# Designing a minibinder for a sortase-like acyltransferase

How can one small protein suit a surface that mixes oily aromatic rings, charged side chains and exposed backbone? Burying the rings can pay, but polar groups stripped of water need new partners. A sortase-like acyltransferase from Actinomycetes poses this problem for a 78-residue minibinder. All structures and binding effects here are computed predictions, not measurements.

Target sequence: MVAASPAPVVRFACADDADAIGRIHVVSWRAAYVNVLPGDYLAGLSITDRQRAWRRWFIASHRSARVLVVADGETVVGFACVGASRDDDAAAATGELQSIYLDPAKWGLGLGRLLHAEALATLRRDGYRRATLWVLDGNAVARRFYERAGWTEDGATKVDTIGSSPPLKEVRYLRAL

Starting binder: MESYREEDLGRLRVANFRNGRLTVVYESEDGDYVAVIYRYKGDDEPDVTAELDEDDFTVVKVLSDDEALDAKMSLLMF

This is the structural model for those sequences.
């Protein structure tokens, strides 16, 4: 008889998750944005610097987001960040799915849907009635994921830069909670 | 709001222009963070592909310590 693997678990992150989150943050950016961000920018990202920043963030006295992780057994393999909308035009009771990332080795296994569902449930429990997210215009994979999950474009766009990145065109999606 | 001098800030870690605001996060040699948040003075979107002219921005907010760290991490939540 083959023993079944435990089902993946989504839970709030704690300080002990900081190193996993920091690693996933860097490796997922490198994989997801390989054709969007400059290669030298992605290669220059530091896992250890990102891990240190997350360790400090989890013990800081001020935090503006809630962070969830998805664990496969004891191994954290993804995280999501949610909170109030950061947009100036946000209607009352508008939350935001700020980020959602999986270890690239765990893509295609339904873990993104699980983490996304719990991120939305968290926003709902926190009292938001709707949510927005921003996604890079050229990130077709992420846009299809969100559209299948019930998000629709609301017509807003913007251009951002991150560090030394080129200008990044983003489109906003909206979803009822 | 206090005036803030760039020569006291330390190493640049993150700069981000978003929603008419430019956020610049610095880290000192001691590992302390400062975030300076600027507002674009113009009515249009600035050309972020060009060198930004500091005369086009007004300081809105200066954050330190844990608030600056949270601002840095918030910019990376994208």
């Amino acid at each position: 008889m083959v023993a079944a693997s435990p089902a993946p678990v989504v839970r709030f992150a704690c300080a002990d998750d900081a190193d996993a989150i920091g690693r996933i943050h860097v490796v997922s950016w490198r994989a997801a944005y390989v054709n969007v961000l400059p290669g030298d920018y992605l290669a220059g990202l530091s896992i250890t610097d990102r891990q240190r920043a997350w360790r400090r963030w989890f013990i800081a006295s001020h935090r503006s987001a809630r962070v969830l992780v998805v664990a496969d057994g004891e191994t954290v393999v993804g995280f999501a960040c949610v909170g109030a909308s950061r947009d100036d035009d946000a209607a009352a009771a508008t939350g935001e799915l700020q980020s959602i990332y999986l270890d690239p080795a765990k893509w295609g296994l339904g873990l993104g849907r699980l983490l996304h569902a719990e991120a939305l449930a968290t926003l709902r429990r926190d009292g938001y009635r709707r949510a927005t997210l921003w996604v890079l215009d050229g990130n077709a994979v992420a846009r299809r994921f969100y559209e299948r999950a019930g998000w629709t474009e609301d017509g807003a766009t913007k251009v951002d830069t991150i560090g030394s990145s080129p200008p990044l065109k983003e489109v906003r999606y909206l979803r009822a909670l | 709001m206090e005036s803030y001098r760039e020569e006291d800030l330390g190493r640049l870690r993150v700069a981000n222009f978003r929603n008419g605001r430019l956020t610049v996060v610095y880290e000192s040699e001691d590992g302390d963070y400062v975030a300076v948040i600027y507002r674009y003075k113009g009515d249009d979107e600035p050309d972020v592909t060009a060198e930004l002219d500091e005369d086009d921005f007004t300081v809105v907010k200066v954050l330190s310590d844990d608030e600056a760290l949270d601002a840095k991490m918030s910019l990376l939540m994208f």

Each step mutates the best design so far and is compared with it. Mutations always belong to the binder, and target residues are marked as such.

## The first strand and the helix

Problem 1. Briefly, how does N16E+R18F, in the first strand, change predicted binding?

Solution. It boosts binding, and both mutations carry forward. N16 hydrogen-bonds to the backbone of target T161, whereas E16 forms a salt bridge with target K158, despite nearby acidic groups. R18 pairs with target E96 and D160 but sits near the positive R86 and K158. F18 instead lies against target D87, D89, W134 and K158.

The binder shifts, losing some packing at L76 and M77, while residues 13, 15 and 17 form backbone hydrogen bonds to target G163, T161 and V159. Relieved repulsion and better strand pairing plausibly help, though neither mutation can be credited separately.

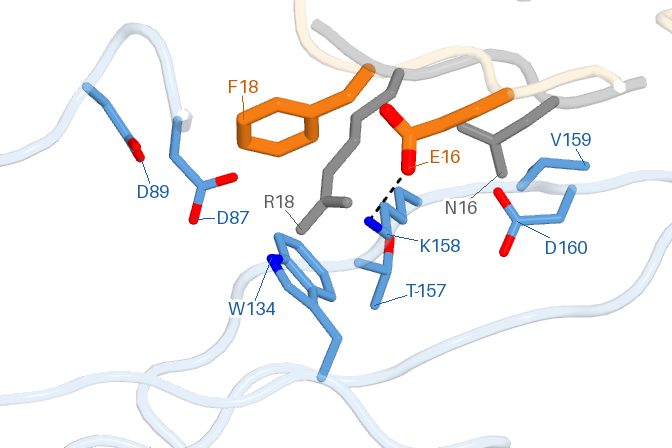
N16E+R18F near target W134, K158 and D160, with the old binder laid onto the new pose, old side chains gray, new ones orange and target residues blue. These views use one predicted model apiece and draw its polar contacts as dashes; only those that persist from model to model count as bonds in the text.

Problem 2. Would E67F+L69V, in the helix, be expected to raise or lower binding?

Solution. Lower it sharply, and the pair is dropped. Beforehand, E67 touches target H62 and L69 rests on target R56 and W57. The variant has no reliable placement. Valine is shorter and less suited to helices than leucine, but either mutation could be responsible.

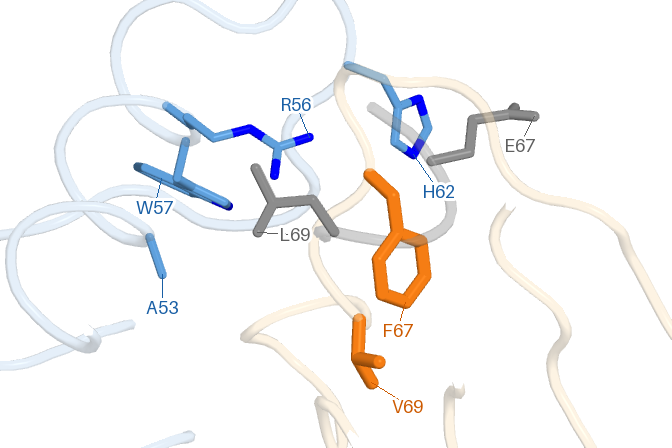
E67F+L69V laid onto the earlier design's pose, near target R56, W57 and H62.

Problem 3. Tighter or looser predicted binding after F18W+D70N?

Solution. Much looser, so neither stays. D70, in the helix, hydrogen-bonds to target W57 and S64, including the S64 backbone. Asparagine removes its charge and turns an acceptor into a donor, while tryptophan may crowd F18's place beside target W134. With the complex too uncertain to interpret, both explanations remain conjecture.

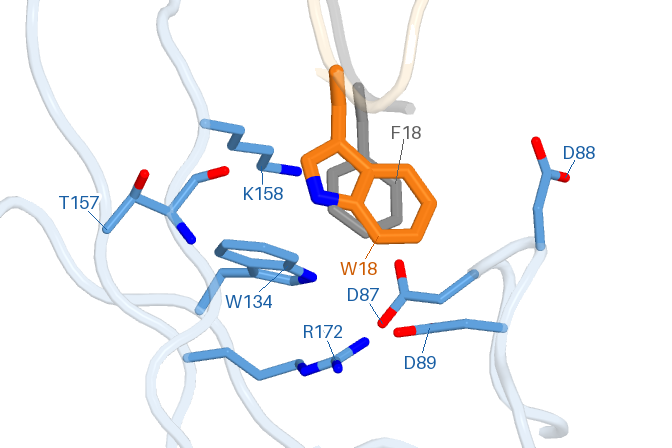
F18W near target D87, D89, W134 and K158.

Problem 4. Suppose V14G+E16L enters the first strand. What happens to predicted binding?

Solution. It falls steeply, and the pair is discarded. V14 only grazes target T161, but glycine could loosen the strand, and leucine cannot replace E16's salt bridge to target K158. No dependable bound structure emerges to distinguish these effects.

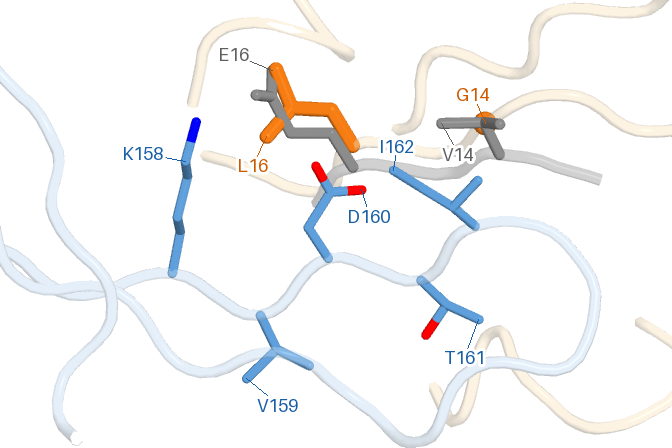
V14G+E16L near target K158, D160 and T161.

Problem 5. How does F18M+D70E affect predicted binding?

Solution. It erodes binding badly and is set aside. Methionine lacks the flat ring that F18 lays against target W134, and glutamate lengthens the side chain that bonds to target W57 and S64. Either might spoil the fit, but the variant's position on the target is unresolved.

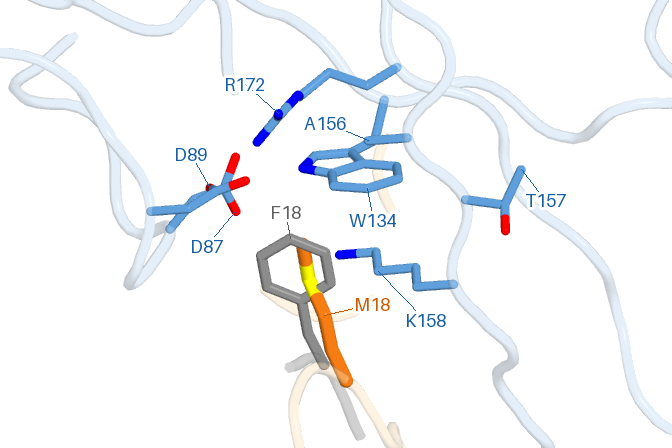
F18M near target D89, W134 and K158.

Problem 6. Relative to the best design so far, should N19H+D70I raise or lower binding?

Solution. Lower it, most likely, so it is not kept. In the loop after the first strand, N19 skims target D88 and D89, while H19 settles against D89. I70 touches target A60, H62 and R63 but cannot make aspartate's side-chain hydrogen bonds. The binder also loses its R39 salt bridge to target D88 and hydrogen bonds to target R56 and S61. New backbone bonds at the tail apparently do not compensate.

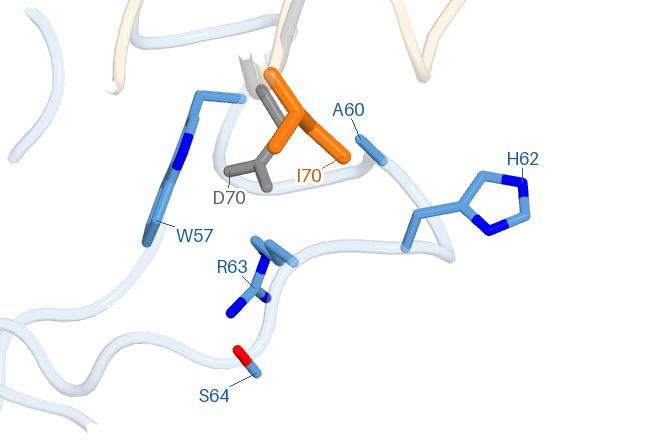
D70I near target W57, H62, R63 and S64.

Problem 7. With E67K in the helix, is the modelled binding tighter or looser?

Solution. Looser, and E67 stays. Both side chains lie against target H62, so the contacts do not explain the loss. The reversed charge may matter, given the arginines on this part of the target.

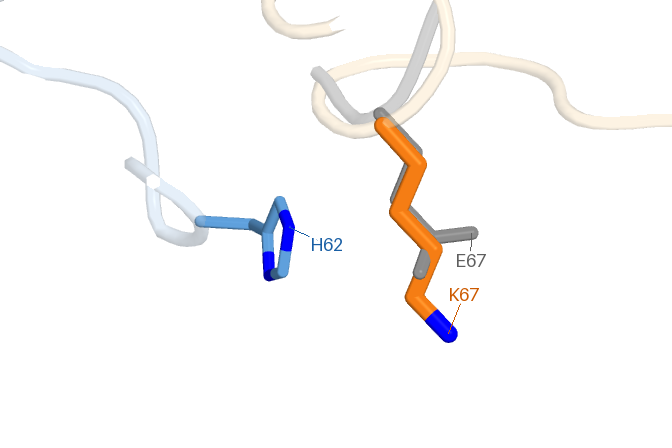
E67K beside target H62.

## The tail, loops and neighboring contacts

Problem 8. What happens to predicted binding on introducing R11F+F78W?

Solution. It decreases, and both are dropped. Neither R11 nor F11, in the first strand, holds a steady contact. At the binder's C-terminal tail, F78 sits among target W29, Y33, L136 and I162. W78 additionally reaches target L37 and L168, but loses E170 and a backbone hydrogen bond to target Y33. The larger ring may fit less well, although its effect is not isolated.

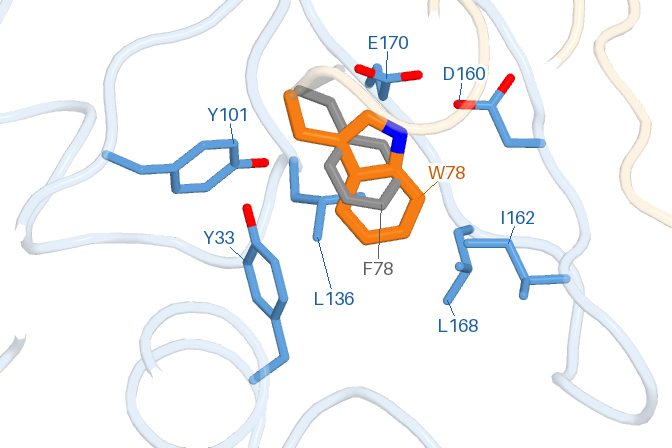
F78W near target Y33, Y101, L136 and I162.

Problem 9. What does D70Y do to predicted binding?

Solution. It weakens binding greatly, so D70 remains. The modelling no longer settles on a trustworthy complex. A bulky, neutral ring probably cannot reproduce the compact hydrogen bonding of aspartate to target W57 and S64.

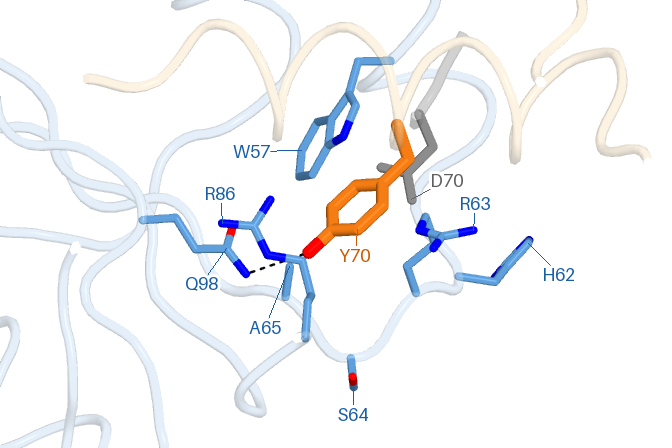
D70Y near target W57, H62, R63 and S64.

Problem 10. Would R11H+V48S be expected to strengthen or weaken binding?

Solution. Weaken it, and neither carries forward. H11, like R11, has no lasting partner. In a binder loop, V48 covers target V159 and T161, whereas S48 touches P167. The binder's T49 trades packing on target P167 for a hydrogen bond to T161. Losing valine's nonpolar cover is a plausible cost, though position 11 may contribute.

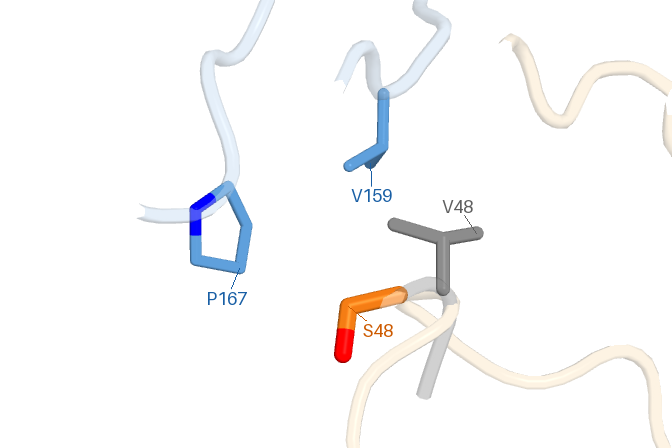
V48S near target V159 and P167, with the old binder laid onto the new pose.

Problem 11. Does E16Y+L69R give tighter or looser predicted binding?

Solution. Far looser, with no credible docked arrangement, so it is discarded. Tyrosine removes the charge that pairs with target K158, and arginine puts a positive group where L69 meets target R56 and W57. Lost attraction and added repulsion are both possible causes.

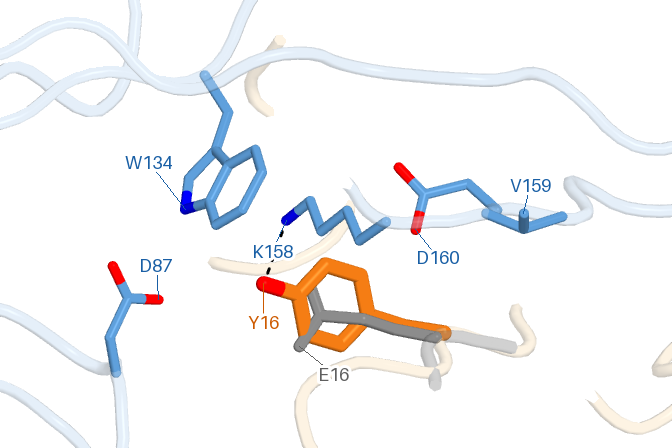
E16Y near target W134, K158 and D160.

Problem 12. Suppose F17H+L69M is introduced. What is binding predicted to do?

Solution. Drop markedly, so both are left behind. F17 meets target V159 through its backbone, and histidine might unsettle that strand. Methionine is more flexible than leucine and may sit less snugly on target R56 and W57. The binder cannot be placed with confidence, leaving the cause open.

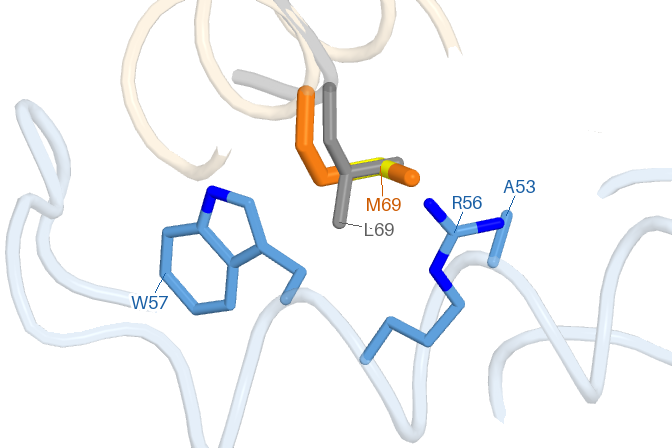
L69M near target A53, R56 and W57.

## Packing at the strand and tail

Problem 13. How does V14I+F78I alter predicted binding?

Solution. It boosts binding, and both mutations carry forward. Where V14 only brushes target T161, the longer I14 packs against I162. I78 loses contact with target E170 in this model but keeps W29, Y33, L136 and I162, along with backbone hydrogen bonds to target Y33 and Y101. The pair may enclose target I162 more neatly, though their contributions cannot be separated.

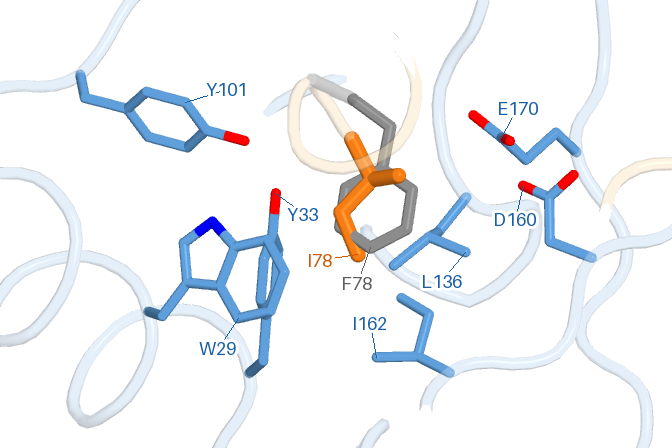
F78I near target W29, Y33, L136 and I162.

Problem 14. Against the best design so far, should F18Y+L76Y raise or lower binding?

Solution. Lower it a great deal, most likely, and the pair is dropped. Y18 keeps phenylalanine's packing and adds hydrogen bonds to target D89 and R172. At the helix end, Y76 keeps target R50 and reaches I162, but loses L76's contact with W29 and its backbone hydrogen bond to target H25. That disruption may outweigh the new bonds, or burying the Y18 hydroxyl may itself be costly.

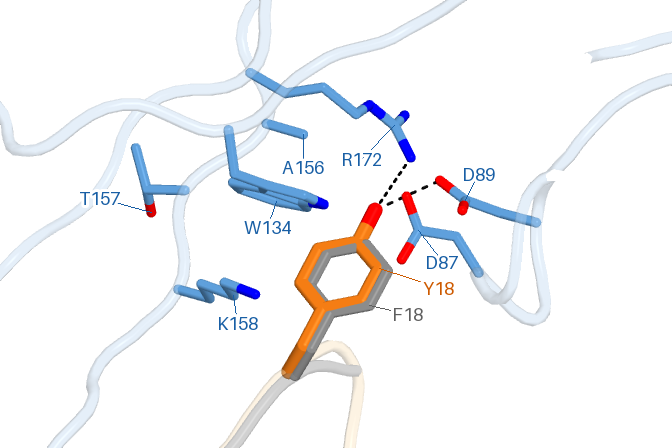
F18Y near target D89, W134, K158 and R172.

Problem 15. Is binding predicted to be tighter or looser after M77I+I78M in the tail?

Solution. Much looser, so the swap is not retained. M77 originally nestles among target H25, W54, C81, Q98 and S99. I77 instead takes over much of I78's role, including the backbone bonds to target Y33 and Y101, while M78 touches only target S99. The tail seems to slip by one residue, largely vacating the methionine site. Contacts with target R56 are also lost.

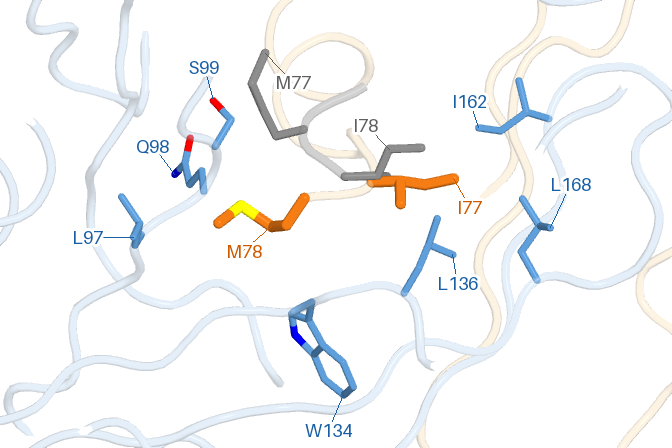
M77I+I78M near target Q98, S99, L136 and I162.

## The third strand and the helix

Problem 16. What happens to predicted binding with G31F in the third strand?

Solution. It increases, and the mutation is kept. G31 offers only a backbone hydrogen bond to target R56. F31 preserves that bond and packs against target R52, whose long, flat-tipped side chain can suit an aromatic ring. The binder's R11 also gains a salt bridge with target D49. Both additions probably help.

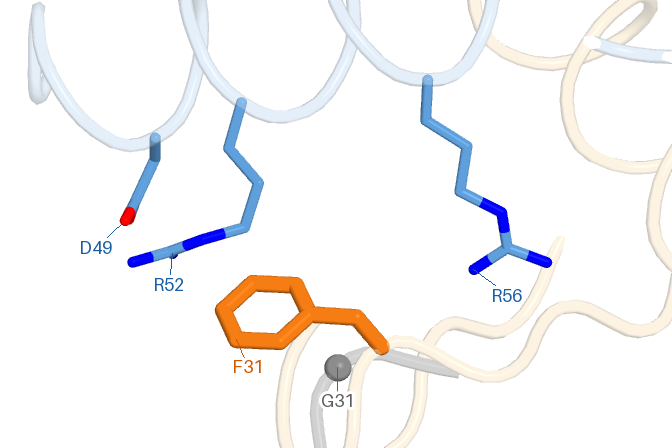
G31F near target D49, R52 and R56.

Problem 17. Briefly, how does D70E change predicted binding?

Solution. It erodes binding severely, leaving no convincing complex, and D70 is retained. Glutamate keeps the charge but adds a carbon, which probably misplaces the carboxylate relative to target W57 and S64. Together with the other replacements here, this suggests that both length and hydrogen-bonding chemistry matter.

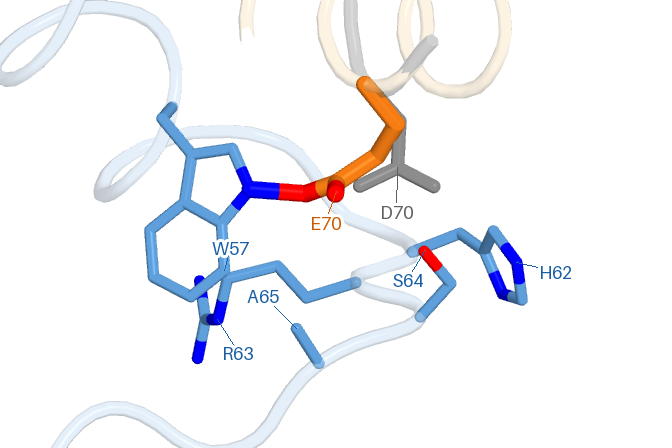
D70E near target W57, H62, R63 and S64.

## What the target wants

The best design overall comes from step 16 and carries V14I+N16E+R18F+G31F+F78I. Its interface is modelled with confidence, and its predicted binding is far better than that of the start.

Final binder: MESYREEDLGRLRIAEFFNGRLTVVYESEDFDYVAVIYRYKGDDEPDVTAELDEDDFTVVKVLSDDEALDAKMSLLMI

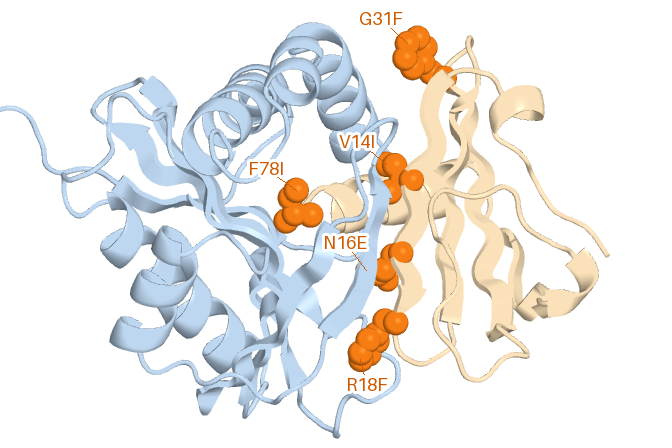
The whole final complex, with the target pale blue, the binder pale orange and side chains that differ from the start as orange spheres.

The predictions favor a first strand whose backbone pairs with target V159, T161 and G163. Along it, they favor isoleucine at 14 against target I162, an acidic side chain at 16 beside target K158, and phenylalanine at 18 against target W134. These preferences come from paired mutations, while the benefit of an aromatic ring at 31, against target R52, appears on its own.

In the helix, the clearest preference is aspartate at 70, bonded to target W57 and S64, and glutamate is favored over lysine at 67. The best design also keeps nonpolar side chains at 48, 69, 73 and 76, and ends with methionine at 77 near target W54 and isoleucine at 78 near target L136.

The predictions argue against lengthening or neutralizing D70, swapping the last two residues, or assuming that larger rings and extra contacts will help. Every variant that replaces F18 or L69 also fares far worse, though always alongside a second mutation.